The target is YhcG from Salmonella enterica: MTNPTLAPQSDEYQQIHDGIIRLVDTARTETVRSINAIMTATYWEIGRRIVEFEQGGEARAAYGTQLIERLSVDLSQRYKRGFSTRNLWQIRTFYLCFQHIEIPQTLSDRRLRSLE

The starting binder is a nanobody, numbered sequentially along its chain: EVQLVESGGGVVQPGGSLRLSCAASGSTLSDVPTAWYRQAPGKQRELVALIMFDGSPFSADSVKGRFTISRVNAKDTVYLQMNSLRPEDTALYYCYMAREAGGRPLEYWGQGTLVTVSS

The predicted pose of the binder on its target:
Amino acid sequence: MTNPTLAPQSDEYQQIHDGIIRLVDTARTETVRSINAIMTATYWEIGRRIVEFEQGGEARAAYGTQLIERLSVDLSQRYKRGFSTRNLWQIRTFYLCFQHIEIPQTLSDRRLRSLE
Amino acid sequence: EVQLVESGGGVVQPGGSLRLSCAASGSTLSDVPTAWYRQAPGKQRELVALIMFDGSPFSADSVKGRFTISRVNAKDTVYLQMNSLRPEDTALYYCYMAREAGGRPLEYWGQGTLVTVSS
Repeated sequence: MTNPTLAPQSDEYQQIHDGIIRLVDTARTETVRSINAIMTATYWEIGRRIVEFEQGGEARAAYGTQLIERLSVDLSQRYKRGFSTRNLWQIRTFYLCFQHIEIPQTLSDRRLRSLE
Repeated sequence: EVQLVESGGGVVQPGGSLRLSCAASGSTLSDVPTAWYRQAPGKQRELVALIMFDGSPFSADSVKGRFTISRVNAKDTVYLQMNSLRPEDTALYYCYMAREAGGRPLEYWGQGTLVTVSS
């Protein structure tokens, strides 16, 4: 496993990091009745942000596995479970393979999008 | 090699229930996004339900409240419990798995199990 302190500290990294934290915190405050749809939409949106970060230029593309590894360390320090490196790779795959579905339509899409 | 095998399809009256099973060989389903899709004659394949690595389920609006996806990790099996079936649920139901290998998505489809609702 790589050294947790190797993750990049750029303003671009901090922006995606902080955005993901806001998404997760907001999702966890929703009612139990809507929690499944909210968590699924949250995972999809996290995957979207990871993929779009990777596509944002050669400097961002060079982060590769380091982005996921850094996010895993930082999110795991804040949250108890659910953000292992393995899970974040699966979240990324989820977005890539399910782009055709309108997962956010069962939630307040305005609310998730406004957290960006 | 990874194979997905669906079972549990059949003919059922409106209002009835069926449980579909998807068993994996050559791979585990325990940490992999897994889904049920369906395709009715003359229509495009559509997502019915999915289950995430942490067990978080999702169902399409057309089946919400009637269909429930679940997974039993010890059996590497994903289920679709279908209640209150309607004629429009008649379709070929496919199991689908998306897993990651070295940052690349790998997708697998079963061959499908037929569900017929009606007289």

All structures and binding effects here are computed predictions, not laboratory measurements.

## Mutant 1: CDR3

What happens to predicted affinity when Arg99Lys/Pro105Ala is introduced into the binder? It holds about steady, so the starting design stays. Position 99 only grazes the target with either basic side chain. Pro105 rests against target Leu96 and Cys97, while the smaller alanine just brushes Thr93 and Cys97. Binder Phe58 gains contact with target Ile101, which may offset that loss.

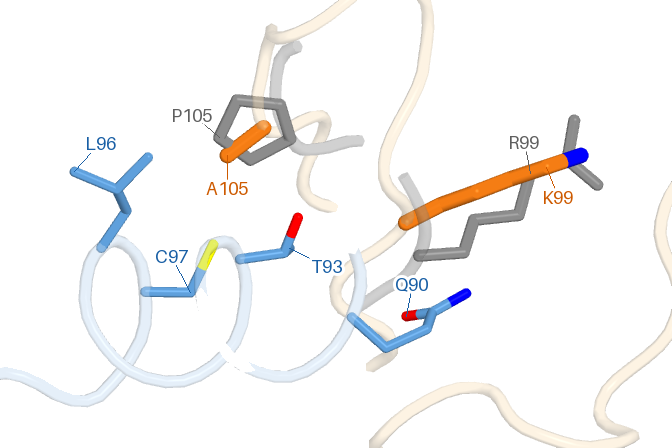
Arg99Lys/Pro105Ala near target Gln90, Thr93, Leu96 and Cys97, with old side chains gray, new ones orange and target residues blue. In every panel, a dashed line is a polar contact in that particular model; the discussion ignores those that don't recur across predictions.

## Mutant 2: CDR2 aromatics

Does Phe53Ala/Phe58His reduce the binder's predicted affinity? Yes, it drops sharply, and the edits are discarded. Phe53 lies against target Tyr43, Asn87 and Ile91, and Phe58 against target Ile103. The mutant cannot be placed reliably on the target, so its contacts are unknown. Removing one hydrophobic ring and making the other polar plausibly costs too much nonpolar contact.

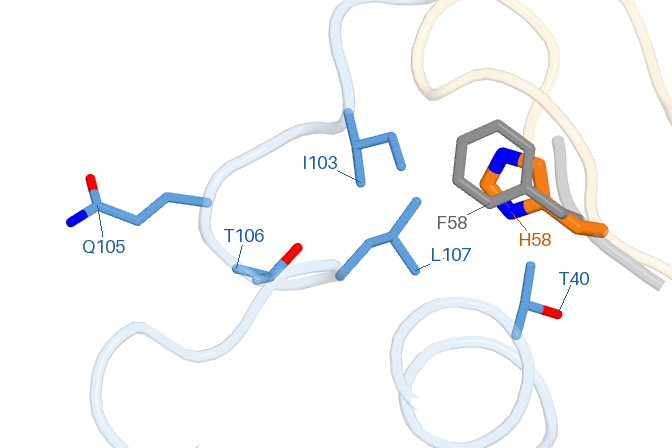
Phe58His near target Thr40, Ile103 and Leu107.

## Mutant 3: CDR1 and CDR3

Is Val32Asn/Glu100Thr an upgrade over the best design so far? Yes, it is a predicted upgrade, and both edits are carried forward. Position 32 skims target Gln90 before and after. Glu100 leans on target Trp89 and Thr93, whereas the short, uncharged threonine hydrogen-bonds to Thr93. That bond could explain the gain, though the edits are not tested separately.

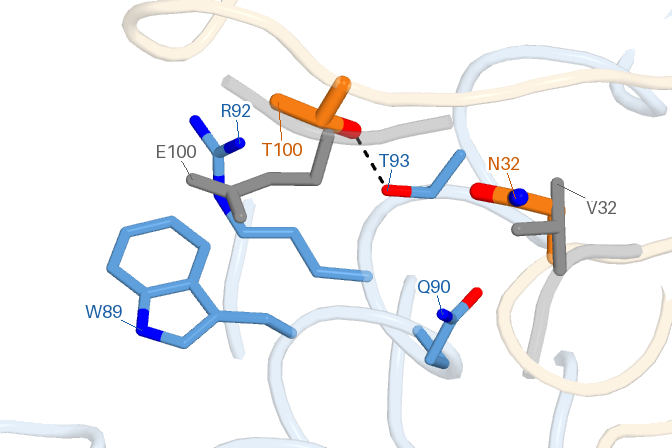
Val32Asn/Glu100Thr beside target Trp89, Gln90, Arg92 and Thr93.

## Mutant 4: Positions 96 and 100

Does Tyr96Asn/Thr100Ser loosen the binder's hold? Yes, the modelled hold is weaker, and neither edit is kept. Binder Tyr96 sits against target Phe98, which the small, polar asparagine scarcely reaches. Serine at 100 retains a hydroxyl but loses the hydrogen bond to target Thr93. Either loss could contribute.

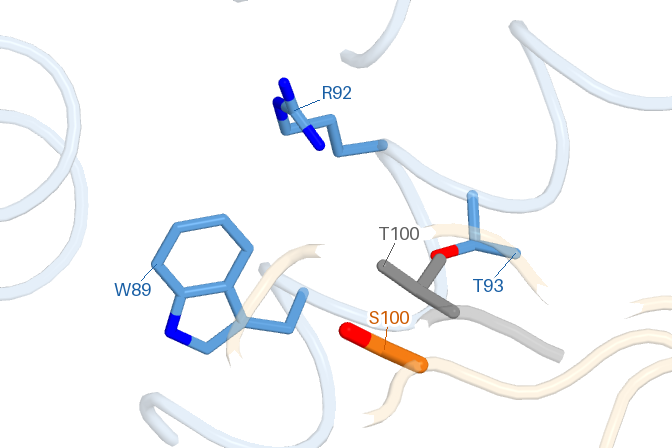
Thr100Ser near target Trp89, Arg92 and Thr93.

## Mutant 5: Positions 31 and 96

What is the net effect of Asp31Ser/Tyr96Trp? It is a net loss in predicted binding, so both edits are dropped. Ser31 keeps the backbone hydrogen bond to target Gln90 but gives up the salt bridge to target Arg86. Trp96 reaches target Cys97 as well as Phe98. Despite some gains elsewhere, binder Ala35, Ala98 and Thr100 lose their contacts with target Phe98, Cys97 and Thr93, respectively. The larger ring may be displacing its neighbors.

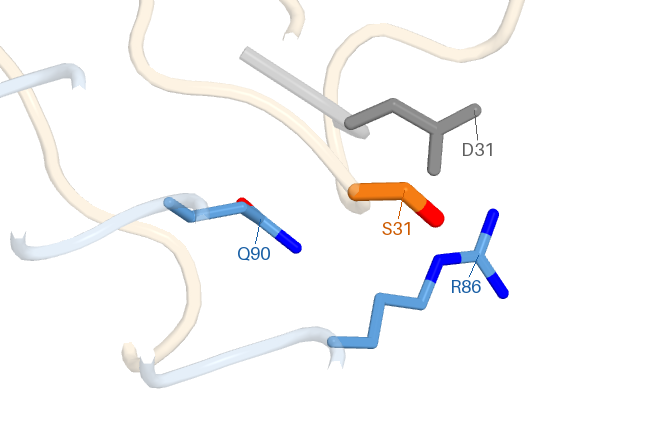
Asp31Ser beside target Arg86 and Gln90.

## Mutant 6: Positions 32 and 105

What happens to predicted affinity with Asn32Ser/Pro105Ile? It falls, and the mutant is set aside. Position 32 remains at the fringe of target Gln90. Ile105 keeps proline's contacts with target Leu96 and Cys97 and adds Thr93. The contacts do not explain the decline, a reminder that touching more residues need not help.

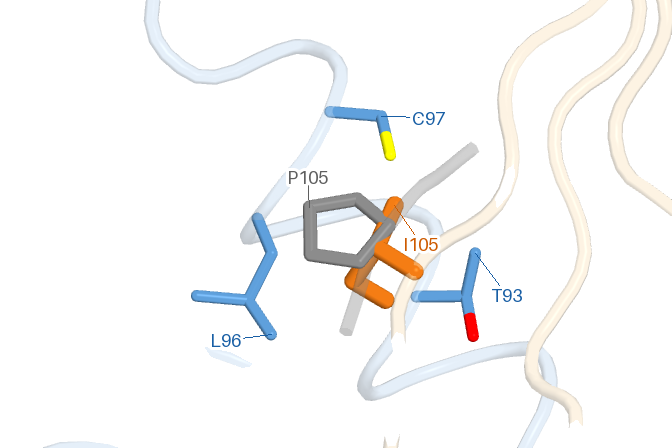
Pro105Ile against target Thr93, Leu96 and Cys97.

## Mutant 7: Positions 53 and 54

Does Phe53Leu/Asp54Leu reduce predicted affinity? No, it seems steady, and the best design so far stands. Leu53 preserves contact with target Asn87, Gln90 and Ile91 but loses Tyr43. Leu54 cannot make aspartate's hydrogen bond to Tyr43. Elsewhere, binder Met52 gains target Ile91, and binder Thr100 loses its bond to Thr93. A sizable hydrophobic side chain apparently serves at 53 without being aromatic.

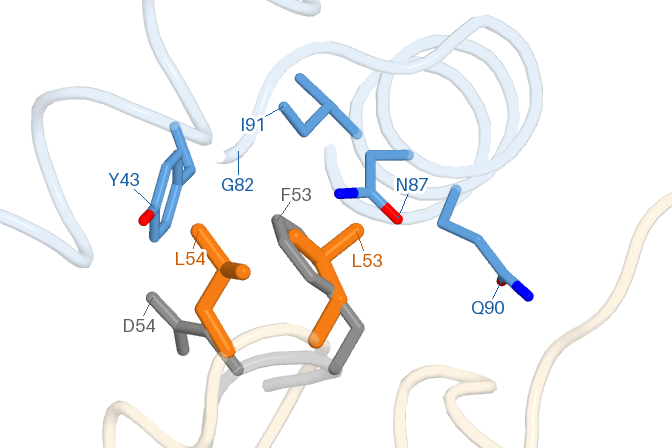
Phe53Leu/Asp54Leu near target Tyr43, Asn87, Gln90 and Ile91.

## Mutant 8: Positions 56 and 57

Is Ser56Ile/Pro57Thr an upgrade for binding? Yes, the prediction improves, and this becomes the best design so far. Ser56 hardly meets the target, whereas isoleucine settles against target Met39 and Tyr43, both good partners for a hydrophobic side chain. Pro57 simply rests on target Asn36. Threonine hydrogen-bonds to it through both side chain and backbone, and adds a backbone bond to target Thr40. Both edits plausibly help grip this helix.

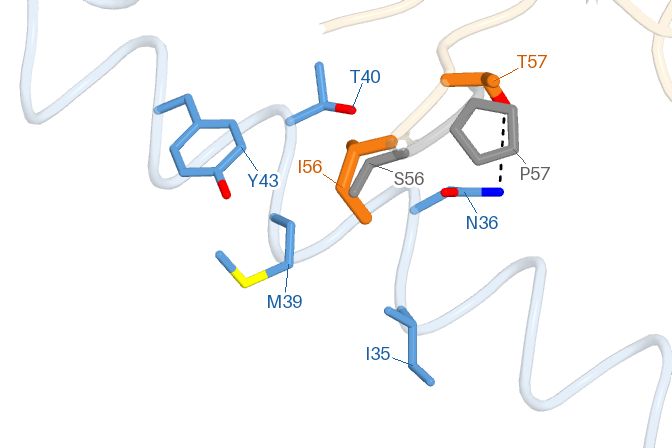
Ser56Ile/Pro57Thr along target Asn36, Met39, Thr40 and Tyr43.

## Mutant 9: CDR1

Does Asp31Gly/Thr34Leu weaken the hold on the target? No, the modelled hold is about the same, and the edits are not adopted. Glycine loses the salt bridge to target Arg86 but keeps the backbone bond to Gln90. Position 34 makes no lasting target contact with either residue. The salt bridge therefore looks dispensable.

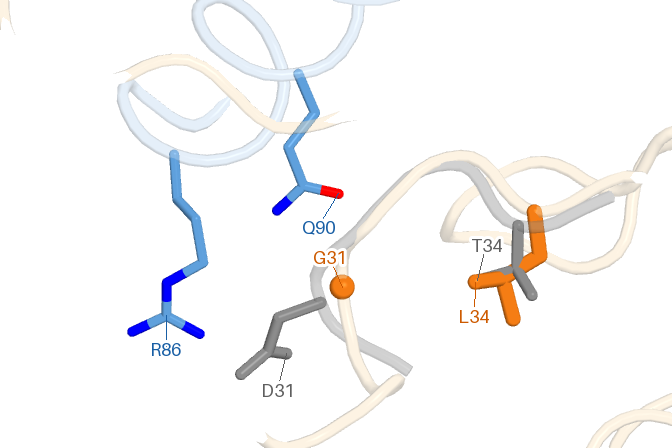
Asp31Gly/Thr34Leu with target Arg86 and Gln90.

## Mutant 10: Positions 105 and 107

What is the net effect of Pro105Ala/Glu107Ser? Predicted binding changes little, so neither edit is taken up. Ala105 retains contact with target Leu96 and adds Thr93, while position 107 only grazes target Cys97 either way. Binder Asn32 gains a hydrogen bond to target Gln90. As in mutant 1, proline seems replaceable by alanine.

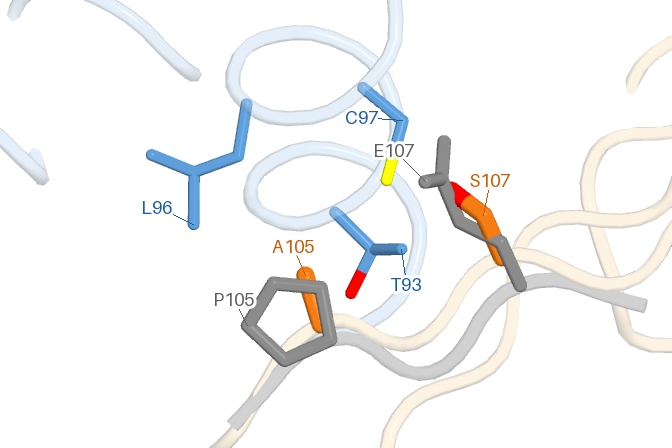
Pro105Ala/Glu107Ser near target Thr93, Leu96 and Cys97.

## Mutant 11: Positions 35 and 103

What happens to predicted affinity with Ala35Thr/Gly103Ala? It falls, and both edits are left behind. Thr35 still meets target Phe98, and Ala103 keeps the backbone hydrogen bond to target Arg92. Binder Pro105 gains target Thr93, but binder Leu50 loses Phe98. Threonine may crowd the space around that ring, or alanine may restrict a loop shape that glycine allows.

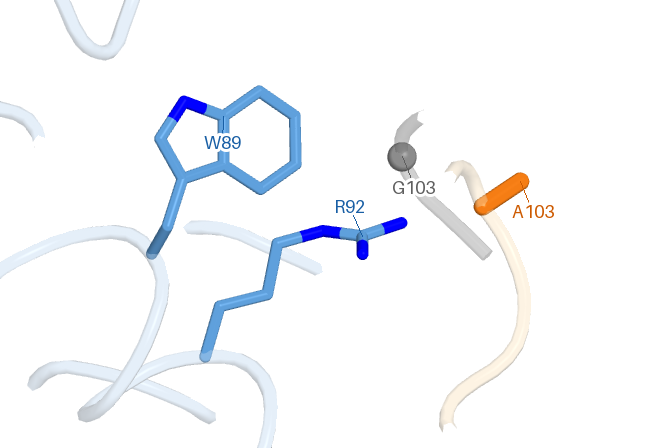
Gly103Ala beside target Trp89 and Arg92.

## Mutant 12: Positions 52 and 98

Does Met52Ile/Ala98Asp reduce predicted affinity? Yes, severely, and the mutant is discarded. Met52 lies against target Tyr43 and Phe94, and binder Ala98 against target Cys97. No dependable model of the new complex emerges. Isoleucine branches close to the backbone and may fit poorly, while aspartate brings charge to a largely nonpolar contact. Either could be responsible.

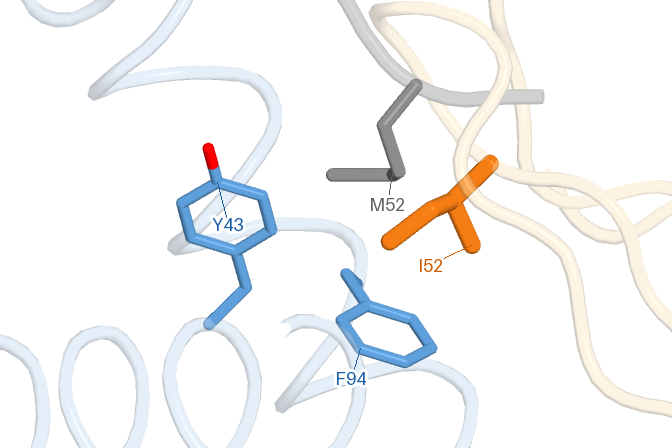
Met52Ile near target Tyr43 and Phe94.

## Mutant 13: Positions 50 and 100

Is Leu50Pro/Thr100Asp an upgrade over the best design so far? No, it is a predicted downgrade and is not kept. Leu50 spans target Phe94 and Phe98, but proline reaches only Phe98. Asp100 trades the hydrogen bond to target Thr93 for a salt bridge to Arg92. Binder Thr57 also loses its bonds to target Asn36, suggesting that proline disturbs CDR2 by more than a new charge pair can repay.

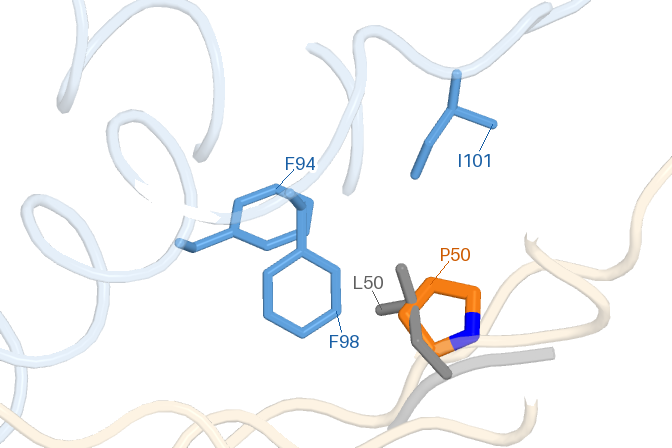
Leu50Pro near target Phe94, Phe98 and Ile101.

## Mutant 14: Positions 31 and 57

Does Asp31Leu/Thr57Gln loosen the binder's hold? No, the computed hold is essentially unaffected, and the best design so far remains. Leu31 replaces the salt bridge with simple contact against target Arg86 and keeps the backbone bond to Gln90. Gln57 loses the side-chain bond to target Asn36 but retains backbone bonds to Asn36 and Thr40. Binder Pro33 slips off target Phe98. The backbone may matter more than the side chain at both edited positions.

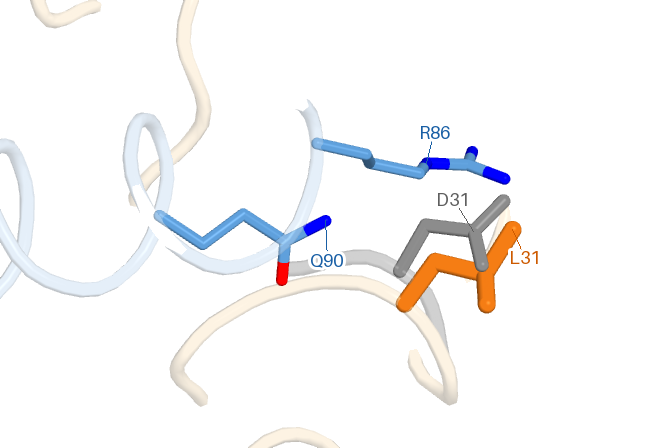
Asp31Leu beside target Arg86 and Gln90.

## Mutant 15: Positions 58 and 100

What is the net effect of Phe58Ala/Thr100Asn? There is little predicted change, and the edits are not retained. Ala58 keeps contact with target Thr40 but loses Ile101. Asn100 stays against target Trp89 without bonding to Thr93, and binder Pro33 again loses target Phe98. Neither the ring at 58 nor the bond at 100 appears essential here. This hints that Phe53Ala did the damage in mutant 2, although histidine at 58 could be harmful in its own way.

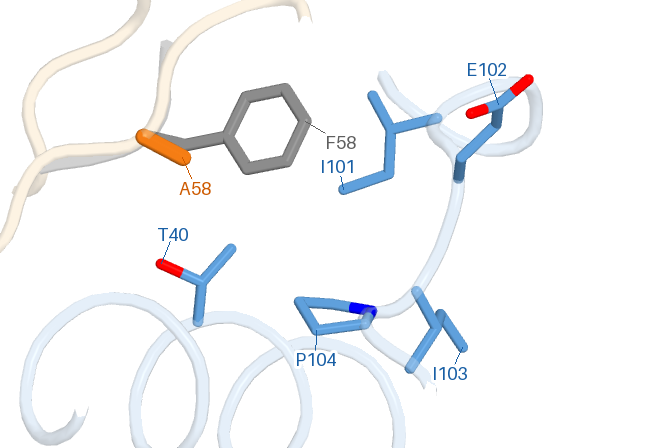
Phe58Ala near target Thr40, Ile101 and Ile103.

## Mutant 16: Positions 52 and 107

What happens to predicted affinity with Met52Leu/Glu107Ser? It rises, and both edits are carried forward. Leu52 meets the same target rings as methionine, Tyr43 and Phe94, and Ser107 remains marginal at target Cys97. The contacts alone do not explain the gain. Since Glu107Ser also appeared in the neutral mutant 10, the less flexible leucine is the likelier contributor.

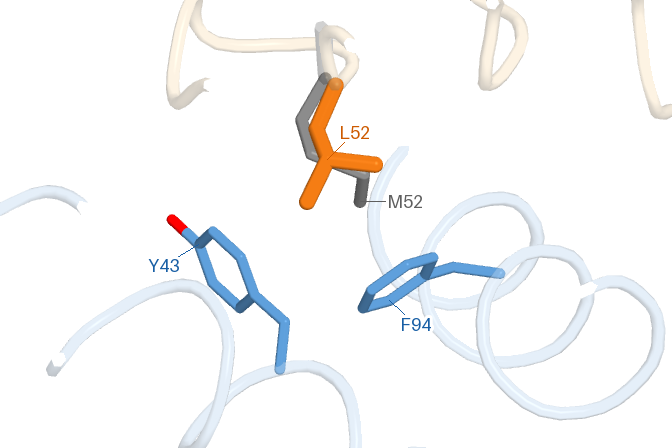
Met52Leu against target Tyr43 and Phe94.

## Mutant 17: Positions 52 and 103

Does Leu52Asp/Gly103Leu reduce predicted affinity? Yes, by a large margin, and the edits are rejected. Asp52 loses target Phe94 and scarcely reaches Tyr43, as might be expected of a short, charged group facing aromatic rings. Leu103 leans on target Arg92 but no longer makes the backbone bond to it. Binder Pro33 and Ile56 also lose contact with target Thr93 and Thr40, respectively, though binder Pro105 regains target Cys97.

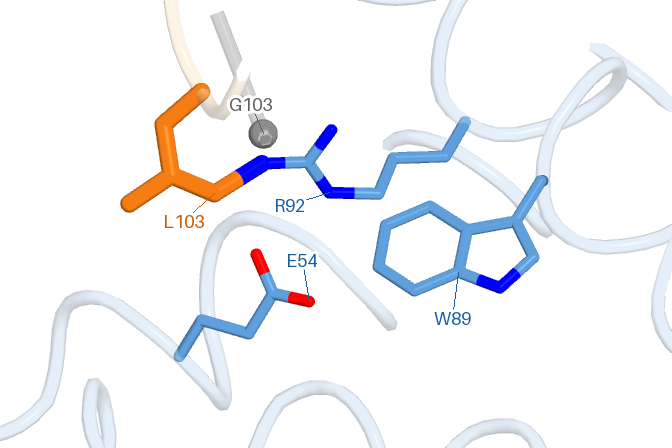
Gly103Leu near target Glu54, Trp89 and Arg92.

## Mutant 18: Positions 31 and 52

Is Asp31Ala/Leu52Ile an upgrade for binding? No, it is a predicted downgrade, so neither edit is kept. Ala31 touches target Gln90 but loses both the backbone bond to it and the salt bridge to Arg86. Ile52 still meets target Tyr43 and Phe94, yet binder Asp54 loses close contact with Tyr43, and binder Ile56 with target Asn36 and Thr40. Isoleucine's branching may shift CDR2, which would fit mutant 12, though the losses at 31 could also count.

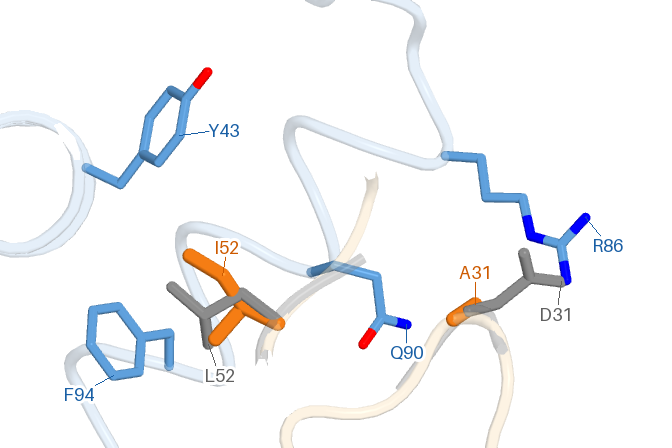
Asp31Ala/Leu52Ile with target Tyr43, Arg86, Gln90 and Phe94.

## What this target wants

The best design overall is mutant 16, which carries Val32Asn/Met52Leu/Ser56Ile/Pro57Thr/Glu100Thr/Glu107Ser. It is predicted to bind far better than the start, with moderate confidence in the modelled interface.

Its sequence is: EVQLVESGGGVVQPGGSLRLSCAASGSTLSDNPTAWYRQAPGKQRELVALILFDGITFSADSVKGRFTISRVNAKDTVYLQMNSLRPEDTALYYCYMARTAGGRPLSYWGQGTLVTVSS

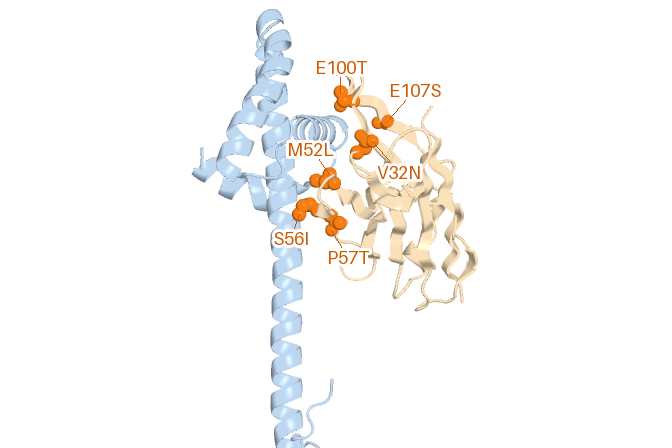
The whole final complex, with the target pale blue, the binder pale orange and side chains that differ from the start as orange spheres.

The predictions favor hydrophobic coverage of the target's Tyr43, Phe94 and Phe98. In CDR2, that means leucine at binder positions 50 and 52, phenylalanine or leucine at 53, and isoleucine at 56, which also reaches target Met39. Binder Pro33, Ala35, Tyr37 and Tyr96 surround target Phe98, and a small Ala98 meets target Cys97.

Around this core, they favor backbone hydrogen bonds from binder position 31 to target Gln90, from 57 to Asn36, and from Gly103 to Arg92. An uncharged threonine or asparagine suits binder position 100, beside target Trp89. The salt bridge from binder Asp31 appears optional, as do the rings of binder Phe58 and Pro105.

Because the edits come in pairs, the warnings are less certain individually. The predictions disfavor aspartate at binder positions 52 and 98, isoleucine at 52, proline at 50, alanine at 53, asparagine or tryptophan at 96, and added bulk at 35 or 103.